# Fitting an antibody to a basic face of a MarR regulator

This site on a MarR family transcriptional regulator from Pseudomonadota mixes arginines and lysines with scattered acids and small residues, across helices, loops and strands. An antibody Fv must accommodate those charges while finding nonpolar surface to cover. All structures here are modeled, and every binding outcome is a prediction from a computed interface score, not a measurement.

Target: MPNEKRDLSDETVTAWARLVRISQAVLSKVEADLKAADLPPLSWYDALLELERARPDGLRPYQLQERMLLAQYNMSRLTDRLAKAGYIEREDCSDDGRGQILKIDSAGRGLLQRMWPVYRKAIAAHFAEKLDTDETAALSRMLIKLR

Starting Fv: VH: EVQLQQSGPELVKPGASVKMSCKASGYNFTFFRTHWVKQKPGQGLEWIGYIIAFDDGTKYNEKFKGKATLTSDKSSSTAYMELSSLTSEDSAVYYCARGLPFDYWGQGTLVTVSA VL: DIVMTQSPATLSVTPGDRVSLSCRASQSVDDFLHWYRQKSHESPRLLIKYASKLESGIPSRFSGSGSGSDFTLSINSVEPEDVGVYYCQNNLGGRFTFGSGTKLEIK

Here is the predicted structure of the unmutated complex.
């Protein structure tokens, strides 16, 4: 007669812990592979890819932050480093004379092409090769439920 | 095995133009910036500009706009620089380099402007 | 344009000495600062990238430090082959500026 229908099962708690720990561990391995190849952090690829997708119009910093795969708590530092490296340009917004539009530079598009082979291999090694086709499809279906 | 092979020395007259080459090998030329750097005899290094063959994007040091023109040929993995309206101030060694950072440099092209 | 100031202009040392070469930027370049050595009649060679990262194939006696606007190249025990001119170089906004150089000589 106990009312335990609201308790979290051991399997639920375990799944939650694995989701958190393993996602962080896999990302860390991907970052290490990029660093070993003398490439910028994944956040640079993430930002540049979203700006590439937004060509030719570009994005404001808040739009870029919303679209990025990786959470960024210091967008101004990220965008400043990208601009200083010459991978993006910042244009003044003419509507109110404040704010900026971020656009990928041709050099930034070149960097995306240099990073992708390493990033693709890292995804394969640390994520894709650990699962078969059915498991990958199942994982994708389960994760979309958590949206 | 990354290499940048530059064209040979040039002796030219004032008012003329010269075009030099920088042939890349051992890497994907299309996706890297190729930079050009000037060094007058006994002096330091001065950045001229770069080209990236991916879309022929260029940037120039303001001092060299109108003096230097950067082009490239993807099929031969070769970058080019043309210097126009030559004067004695243009006599220098000109390097190409892969960036960023400048981890590989060509051997330099000596340009001598002499009447 | 950003100005890169190197000091000293010339440094004469004895083999085995520890030396430090200074580079100051007129404004912050974060860690986008690189060091090169140019031996007589040769092309420059990259030594240190991104302020402190040793380039592959460069001896460990070389090191770099600093960020923002003040940077140092250190050689912990100078060897005769280290003779040459040392340049710092920044990139800000995809534009590139070299320092005036420090000439390293052996006494």
């Amino acid at each position: 007669m106990p009312n335990e229908k609201r308790d979290l099962s051991d399997e639920t708690v375990t799944a939650w812990a694995r989701l958190v720990r393993i996602s962080q561990a896999v990302l860390s391995k991907v970052e290490a592979d990029l660093k070993a190849a003398d490439l910028p952090p994944l956040s640079w690829y993430d930002a540049l890819l979203e700006l590439e997708r937004a060509r030719p119009d570009g994005l404001r910093p808040y739009q870029l932050q919303e679209r990025m795969l990786l959470a960024q708590y210091n967008m101004s530092r990220l965008t400043d480093r990208l601009a200083k490296a010459g991978y993006i340009e910042r244009e003044d917004c003419s509507d109110d004379g404040r704010g900026q539009i971020l656009k990928i530079d041709s050099a930034g598009r070149g960097l995306l092409q240099r990073m992708w082979p390493v990033y693709r291999k890292a995804i394969a090694a640390h994520f894709a090769e650990k699962l078969d086709t059915d498991e990958t499809a199942a994982l994708s279906r389960m994760l979309i439920k958590l949206r | 095995e990354v290499q940048l092979q530059q064209s040979g020395p040039e002796l030219v007259k004032p008012g003329a133009s010269v075009k030099m080459s920088c042939k890349a090998s051992g890497y994907n030329f299309t996706f890297f910036r190729t930079h050009w750097v000037k060094q007058k005899p006994g002096q330091g290094l001065e950045w001229i500009g770069y080209i990236i063959a991916f879309d022929d994007g260029t940037k120039y040091n303001e001092k060299f706009k109108g003096k230097a023109t950067l082009t490239s040929d993807k099929s031969s993995s070769t970058a080019y620089m043309e210097l126009s309206s030559l004067t004695s101030e243009d006599s220098a060694v000109y390097y190409c380099a892969r960036g960023l950072p400048f981890d590989y440099w060509g051997q330099g092209t000596l340009v001598t402007v002499s009447a | 344009d950003i100005v890169m100031t190197q000091s000293p202009a010339t440094l004469s040392v004895t083999p085995g000495d520890r030396v430090s070469l200074s580079c100051r930027a007129s404004q912050s370049v974060d860690d986008f600062l690189h060091w090169y050595r140019q031996k007589s009649h040769e092309s420059p060679r990259l030594l240190i990238k991104y302020a402190s990262k040793l380039e592959s194939g460069i001896p460990s006696r070389f090191s770099g430090s600093g960020s923002g606007s003040d940077f140092t190249l250190s050689i912990n025990s100078v060897e005769p082959e280290d003779v040459g001119v040392y340049y710092c170089q920044n990139n800000l906004g995809g534009r590139f500026t070299f320092g005036s150089g420090t000439k390293l000589e052996i006494k």

Numbering runs sequentially along each chain. Antibody residues are labeled heavy or light.

## 1. Heavy Y50M and L100F

Heavy Tyr50, in CDR-H2, grazes target Asp105 and Ala107, while heavy Leu100, in CDR-H3, brushes target Ala85 and Tyr87. The design ranks far worse than the start, which remains the working design. The complex cannot be modeled with confidence, so contacts offer no explanation.

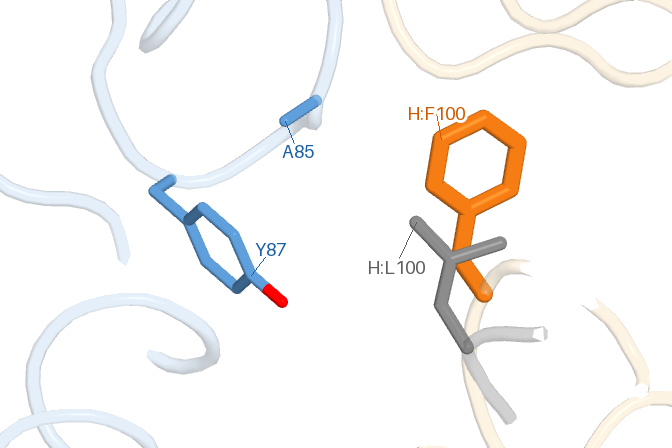
Heavy L100F near target Ala85 and Tyr87, with the old side chain gray, the new one orange and target residues blue. Only one of the repeated predictions is pictured each time, with dashes for its possible hydrogen bonds; the text follows the consensus of the predictions, so the two can differ.

## 2. Heavy F32L and light N91S

Heavy Phe32, in CDR-H1, rests against target Arg114, and light Asn91, in CDR-L3, hydrogen-bonds to the backbone of target Lys84. Predicted affinity rises, and both edits enter the working design.

Heavy Leu32 keeps the Arg114 contact, while light Ser91 only skims Lys84. Light Asp30 now lies against Lys84, but light Lys49 loses its salt bridge to target Asp38. Smaller side chains may let the loops settle differently, though neither edit can be credited alone.

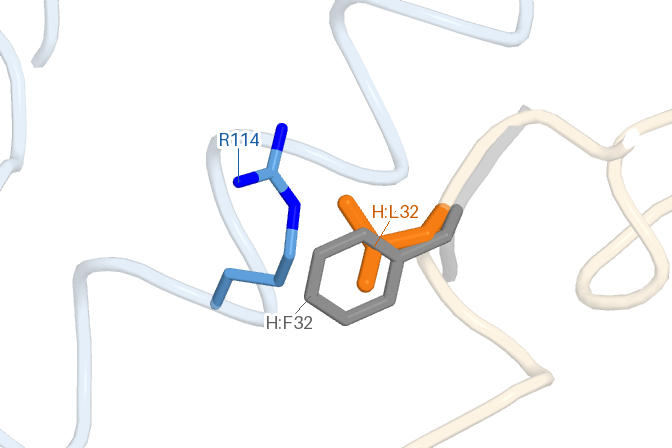
Heavy F32L beside target Arg114.

## 3. Light G93Y

Light Gly93, in CDR-L3, makes a backbone-to-backbone hydrogen bond with target Lys84. The edit yields a predicted gain and is carried forward.

Light Tyr93 retains that bond and adds contact with target Ala83 and Lys84, and the light Lys49 bridge to Asp38 returns. The ring probably helps by covering the alanine and the lysine's hydrocarbon stem, which glycine cannot do.

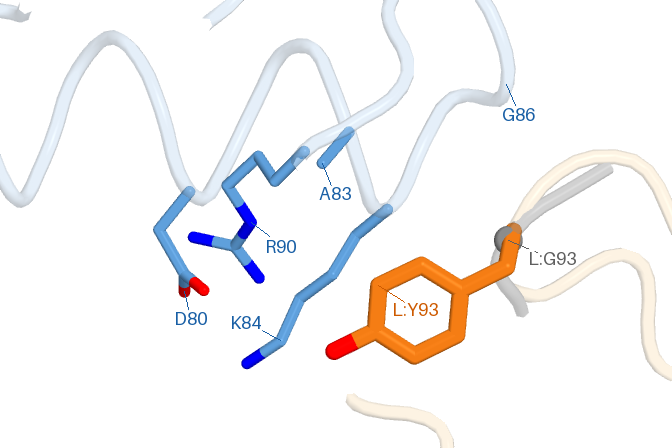
Light G93Y among target Asp80, Ala83, Lys84, Gly86 and Arg90.

## 4. Light S91W and Y93M

Light Ser91 skims target Lys84, while light Tyr93 covers Ala83 and Lys84 and bonds to the latter's backbone. Predicted affinity falls sharply, and the pair is dropped.

Light Trp91 contacts target Lys84, Ala85 and Gly86, but light Met93 only grazes Ala83 and Arg90, and its backbone bond is gone. Methionine can form that bond in principle, so the bulky tryptophan may be displacing the loop.

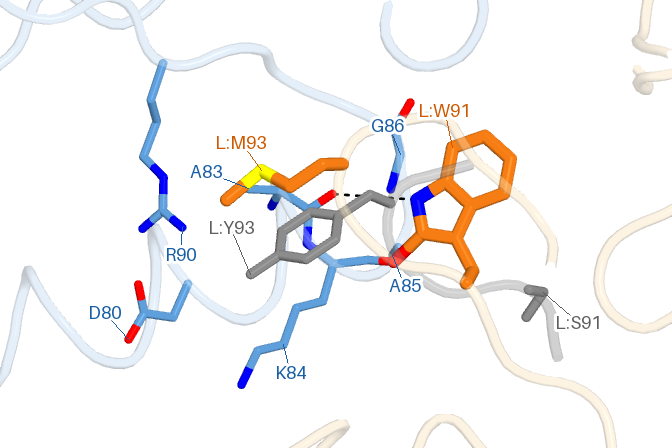
Light S91W and Y93M around target Ala83, Lys84, Ala85, Gly86 and Arg90.

## 5. Heavy R33A and I52V

Heavy Arg33, in CDR-H1, hydrogen-bonds to the backbone of target Ala85 and Gly86. Heavy Ile52, in CDR-H2, touches target Ser106 and Ala107. This design ranks better and becomes the working design.

Heavy Ala33 makes no persistent contact, and heavy Val52 keeps only Ser106, so the contacts do not explain the gain. Possibly, burying an arginine against this basic face costs more than its hydrogen bonds repay.

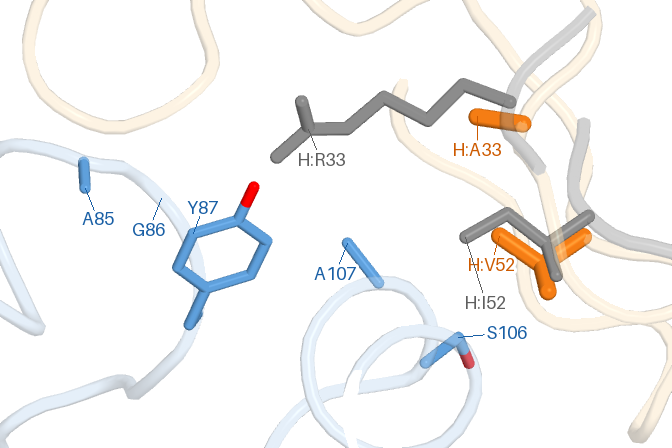
Heavy R33A and I52V near target Ala85, Gly86, Ser106 and Ala107.

## 6. Heavy L100P

Heavy Leu100 now leans on target Tyr87. With proline there, predicted affinity is essentially unchanged, and leucine stays. Heavy Pro100 has no lasting target contact, suggesting that the Tyr87 contact contributes little.

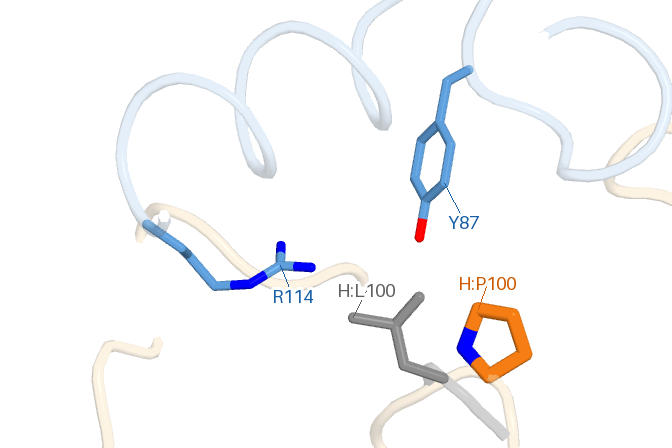
Heavy L100P with target Tyr87 and Arg114.

## 7. Light S52T

Light Ser52, in CDR-L2, has no consistent contact with the target. The design ranks about level and is not adopted. Threonine makes no steady contact either, so its extra methyl presumably has nothing to cover.

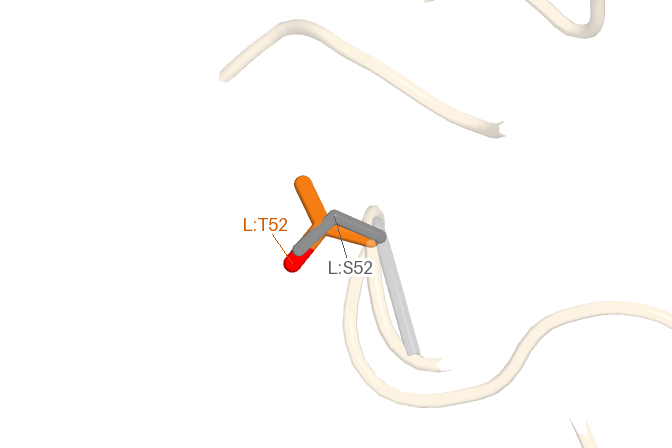
Light S52T, with no target residue near enough to draw.

## 8. Heavy L32E and G57D

Heavy Leu32 lies against target Arg114, and heavy Gly57, in CDR-H2, just reaches target Ser106. The result is a large predicted loss, and neither edit is kept.

Heavy Glu32 forms a salt bridge with Arg114. Heavy Asp57 hydrogen-bonds to Ser106 but sits near target Asp105, and heavy Phe31, Phe54 and Asp55 each lose some packing. Repulsion between the aspartates and the cost of stripping water from new charges may outweigh the added bonds.

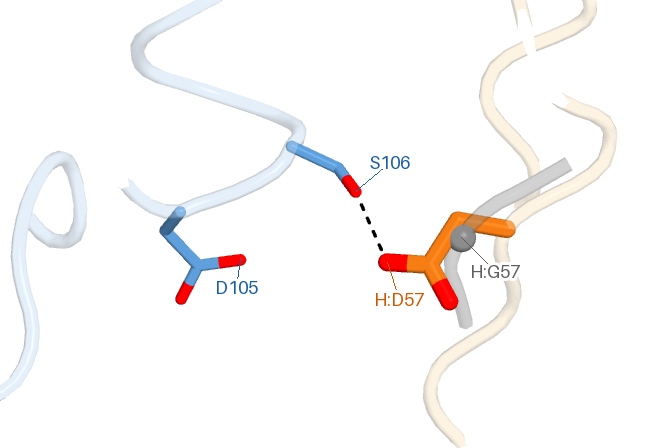
Heavy G57D beside target Asp105 and Ser106.

## 9. Light F32R

Light Phe32, in CDR-L1, nestles against target Arg81, Lys84 and Ala85. Arginine is far inferior by the score, so phenylalanine stays. No reliable binding geometry emerges, but a positive charge placed between Arg81 and Lys84 is a likely cause.

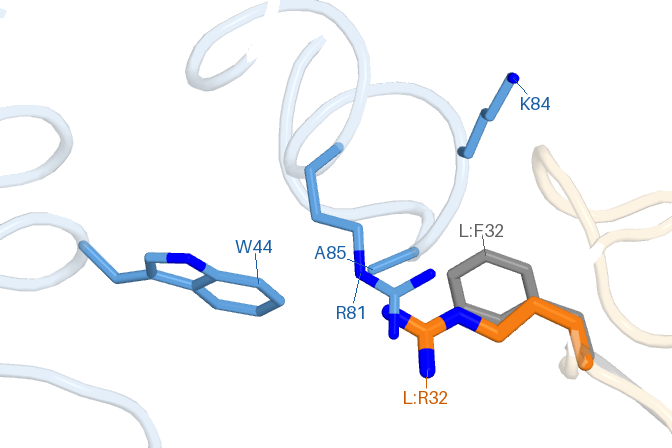
Light F32R, overlaid on the earlier design's pose, with target Trp44, Arg81, Lys84 and Ala85.

## 10. Light F32L

The same ring, against target Arg81, Lys84 and Ala85, becomes leucine. Predicted affinity holds about steady, and the working design is unchanged.

Light Leu32 touches only Lys84, and light Asp31 loses its salt bridge to Arg81. Set beside the arginine result, this suggests that nonpolar character matters more here than aromaticity.

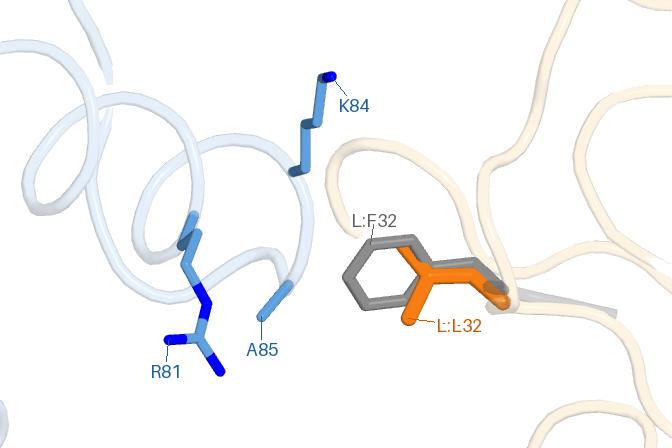
Light F32L facing target Arg81, Lys84 and Ala85.

## 11. Heavy L100P and light S52T

Heavy Leu100 touches target Tyr87, while light Ser52 makes no steady contact. Together the edits bring no clear predicted gain or loss, and they are set aside. Neither new residue engages the target, just as when each is changed alone.

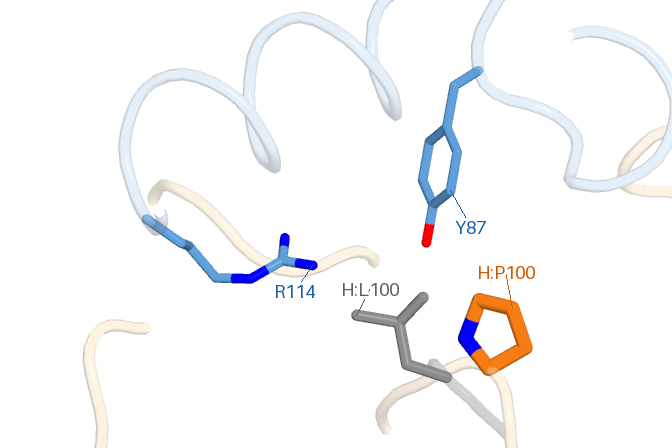
Heavy L100P with target Tyr87 and Arg114.

## 12. Heavy F31Q and L100Y

Heavy Phe31, in CDR-H1, covers target Gly110, Gln113 and Arg114, and its backbone hydrogen-bonds to Arg114. Heavy Leu100 meets target Tyr87. Predicted affinity decreases, and both edits are discarded.

Heavy Gln31 still touches Gln113 and Arg114 and bonds to the Gln113 backbone, but loses Gly110 and the Arg114 bond. Heavy Tyr100 trades the Tyr87 contact for a bond to the target Ala85 backbone. The ring at heavy 31 may suit the flat patch at Gly110 better, although tyrosine could share the blame.

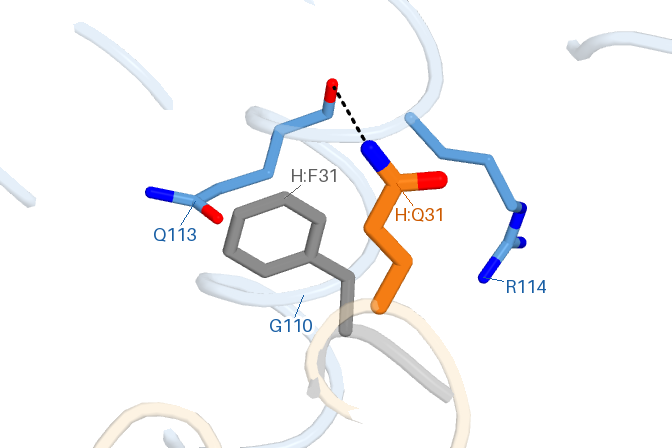
Heavy F31Q against target Gly110, Gln113 and Arg114.

## 13. Heavy D55F and light Y93G

Heavy Asp55, in CDR-H2, hydrogen-bonds to target Ser106 and forms a salt bridge with Arg109. Light Tyr93 covers target Ala83 and Lys84. The design ranks much worse and is not retained.

Heavy Phe55 merely rests on Arg109, and heavy Phe54 loses contact with Arg109 and Gln113. Light Gly93 keeps only its backbone bond, undoing an earlier predicted gain. Both edits probably cost something, despite new bonds from heavy Tyr50 and Lys59 to target Asp105.

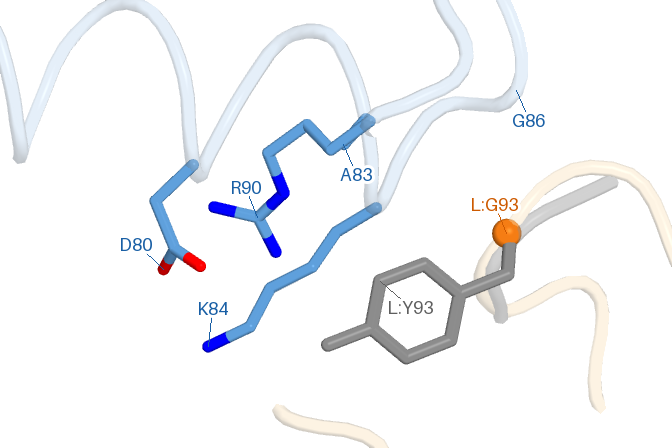
Light Y93G near target Asp80, Ala83, Lys84, Gly86 and Arg90.

## 14. Heavy F31N and light Y93P

Heavy Phe31 spans target Gly110, Gln113 and Arg114, and light Tyr93 holds Ala83 and Lys84. Predicted affinity falls steeply, leaving the working design in place.

The modeled arrangement is too uncertain to read. Both rings are removed, however, and proline lacks a backbone NH and restricts the loop, which could disrupt the bond to Lys84.

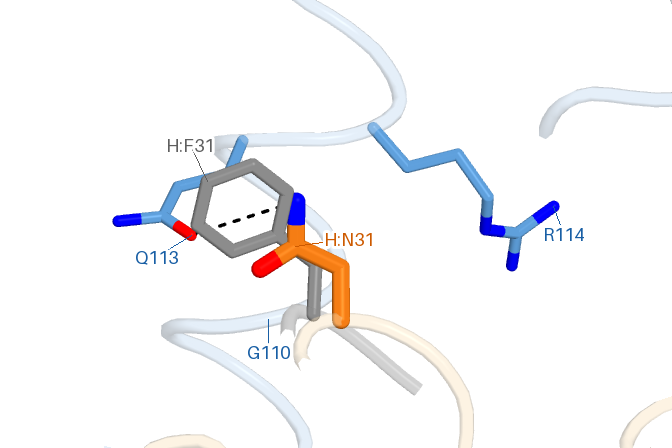
Heavy F31N with target Gly110, Gln113 and Arg114.

## 15. Heavy V52M and light F32I

Heavy Val52 touches target Ser106, and light Phe32 contacts target Arg81, Lys84 and Ala85. The pair is inferior by the score and is left out.

Heavy Met52 also reaches target Ala107, but heavy Phe31 loses Gly110. Light Ile32 keeps only Lys84, and the light Asp31 bridge to Arg81 disappears. Leucine sheds the same contacts without penalty, so methionine's length or isoleucine's branching may be responsible.

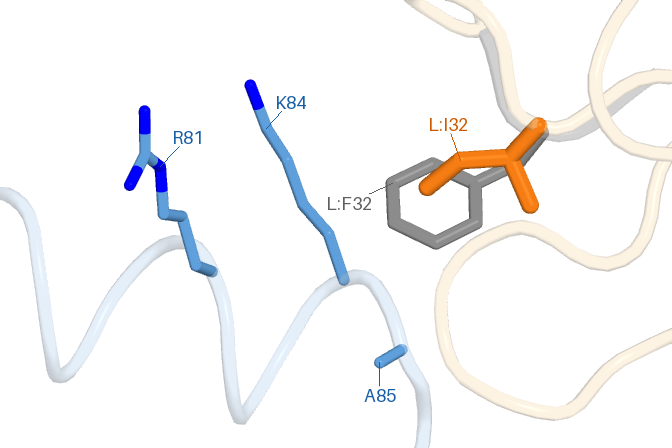
Light F32I facing target Arg81, Lys84 and Ala85.

## The resulting Fv

The best is design 5, carrying heavy F32L, R33A and I52V with light N91S and G93Y. It ranks far better than the start, and its interface is predicted with confidence.

Final Fv: VH: EVQLQQSGPELVKPGASVKMSCKASGYNFTFLATHWVKQKPGQGLEWIGYIVAFDDGTKYNEKFKGKATLTSDKSSSTAYMELSSLTSEDSAVYYCARGLPFDYWGQGTLVTVSA VL: DIVMTQSPATLSVTPGDRVSLSCRASQSVDDFLHWYRQKSHESPRLLIKYASKLESGIPSRFSGSGSGSDFTLSINSVEPEDVGVYYCQNSLYGRFTFGSGTKLEIK

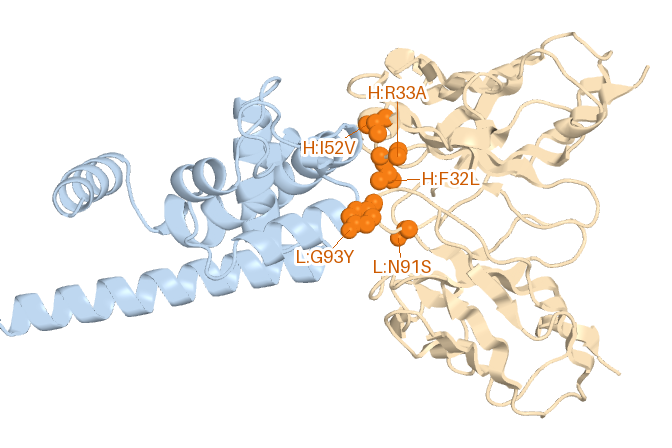
The whole final complex, with the target pale blue, the binder pale orange and side chains that differ from the start as orange spheres.

## What the predictions favor

Around target Lys84, the predictions favor nonpolar cover with acids alongside. Light Tyr93 supplies a ring and a backbone hydrogen bond, and is the only edit that gains when made alone. Light 32 accepts phenylalanine or leucine, while light Asp30 and Asp31 pair with target Lys84 and Arg81.

Along target Ser106 to Arg114, the favored design has rings at heavy 31 and 54, leucine at heavy 32, and heavy Asp55 bonded to Ser106 and Arg109. Heavy Lys59 and light Lys49 pair with target Glu89 and Asp38. Smaller residues appear to suit heavy 33, heavy 52 and light 91, though that evidence comes from paired edits.

The clearest thing to avoid is arginine at light 32. Paired edits also caution against an acid near target Asp105, bulk at light 91, proline at light 93, polar replacements for heavy Phe31 and rings at heavy 100. Added salt bridges and hydrogen bonds do not by themselves ensure a predicted gain on this surface.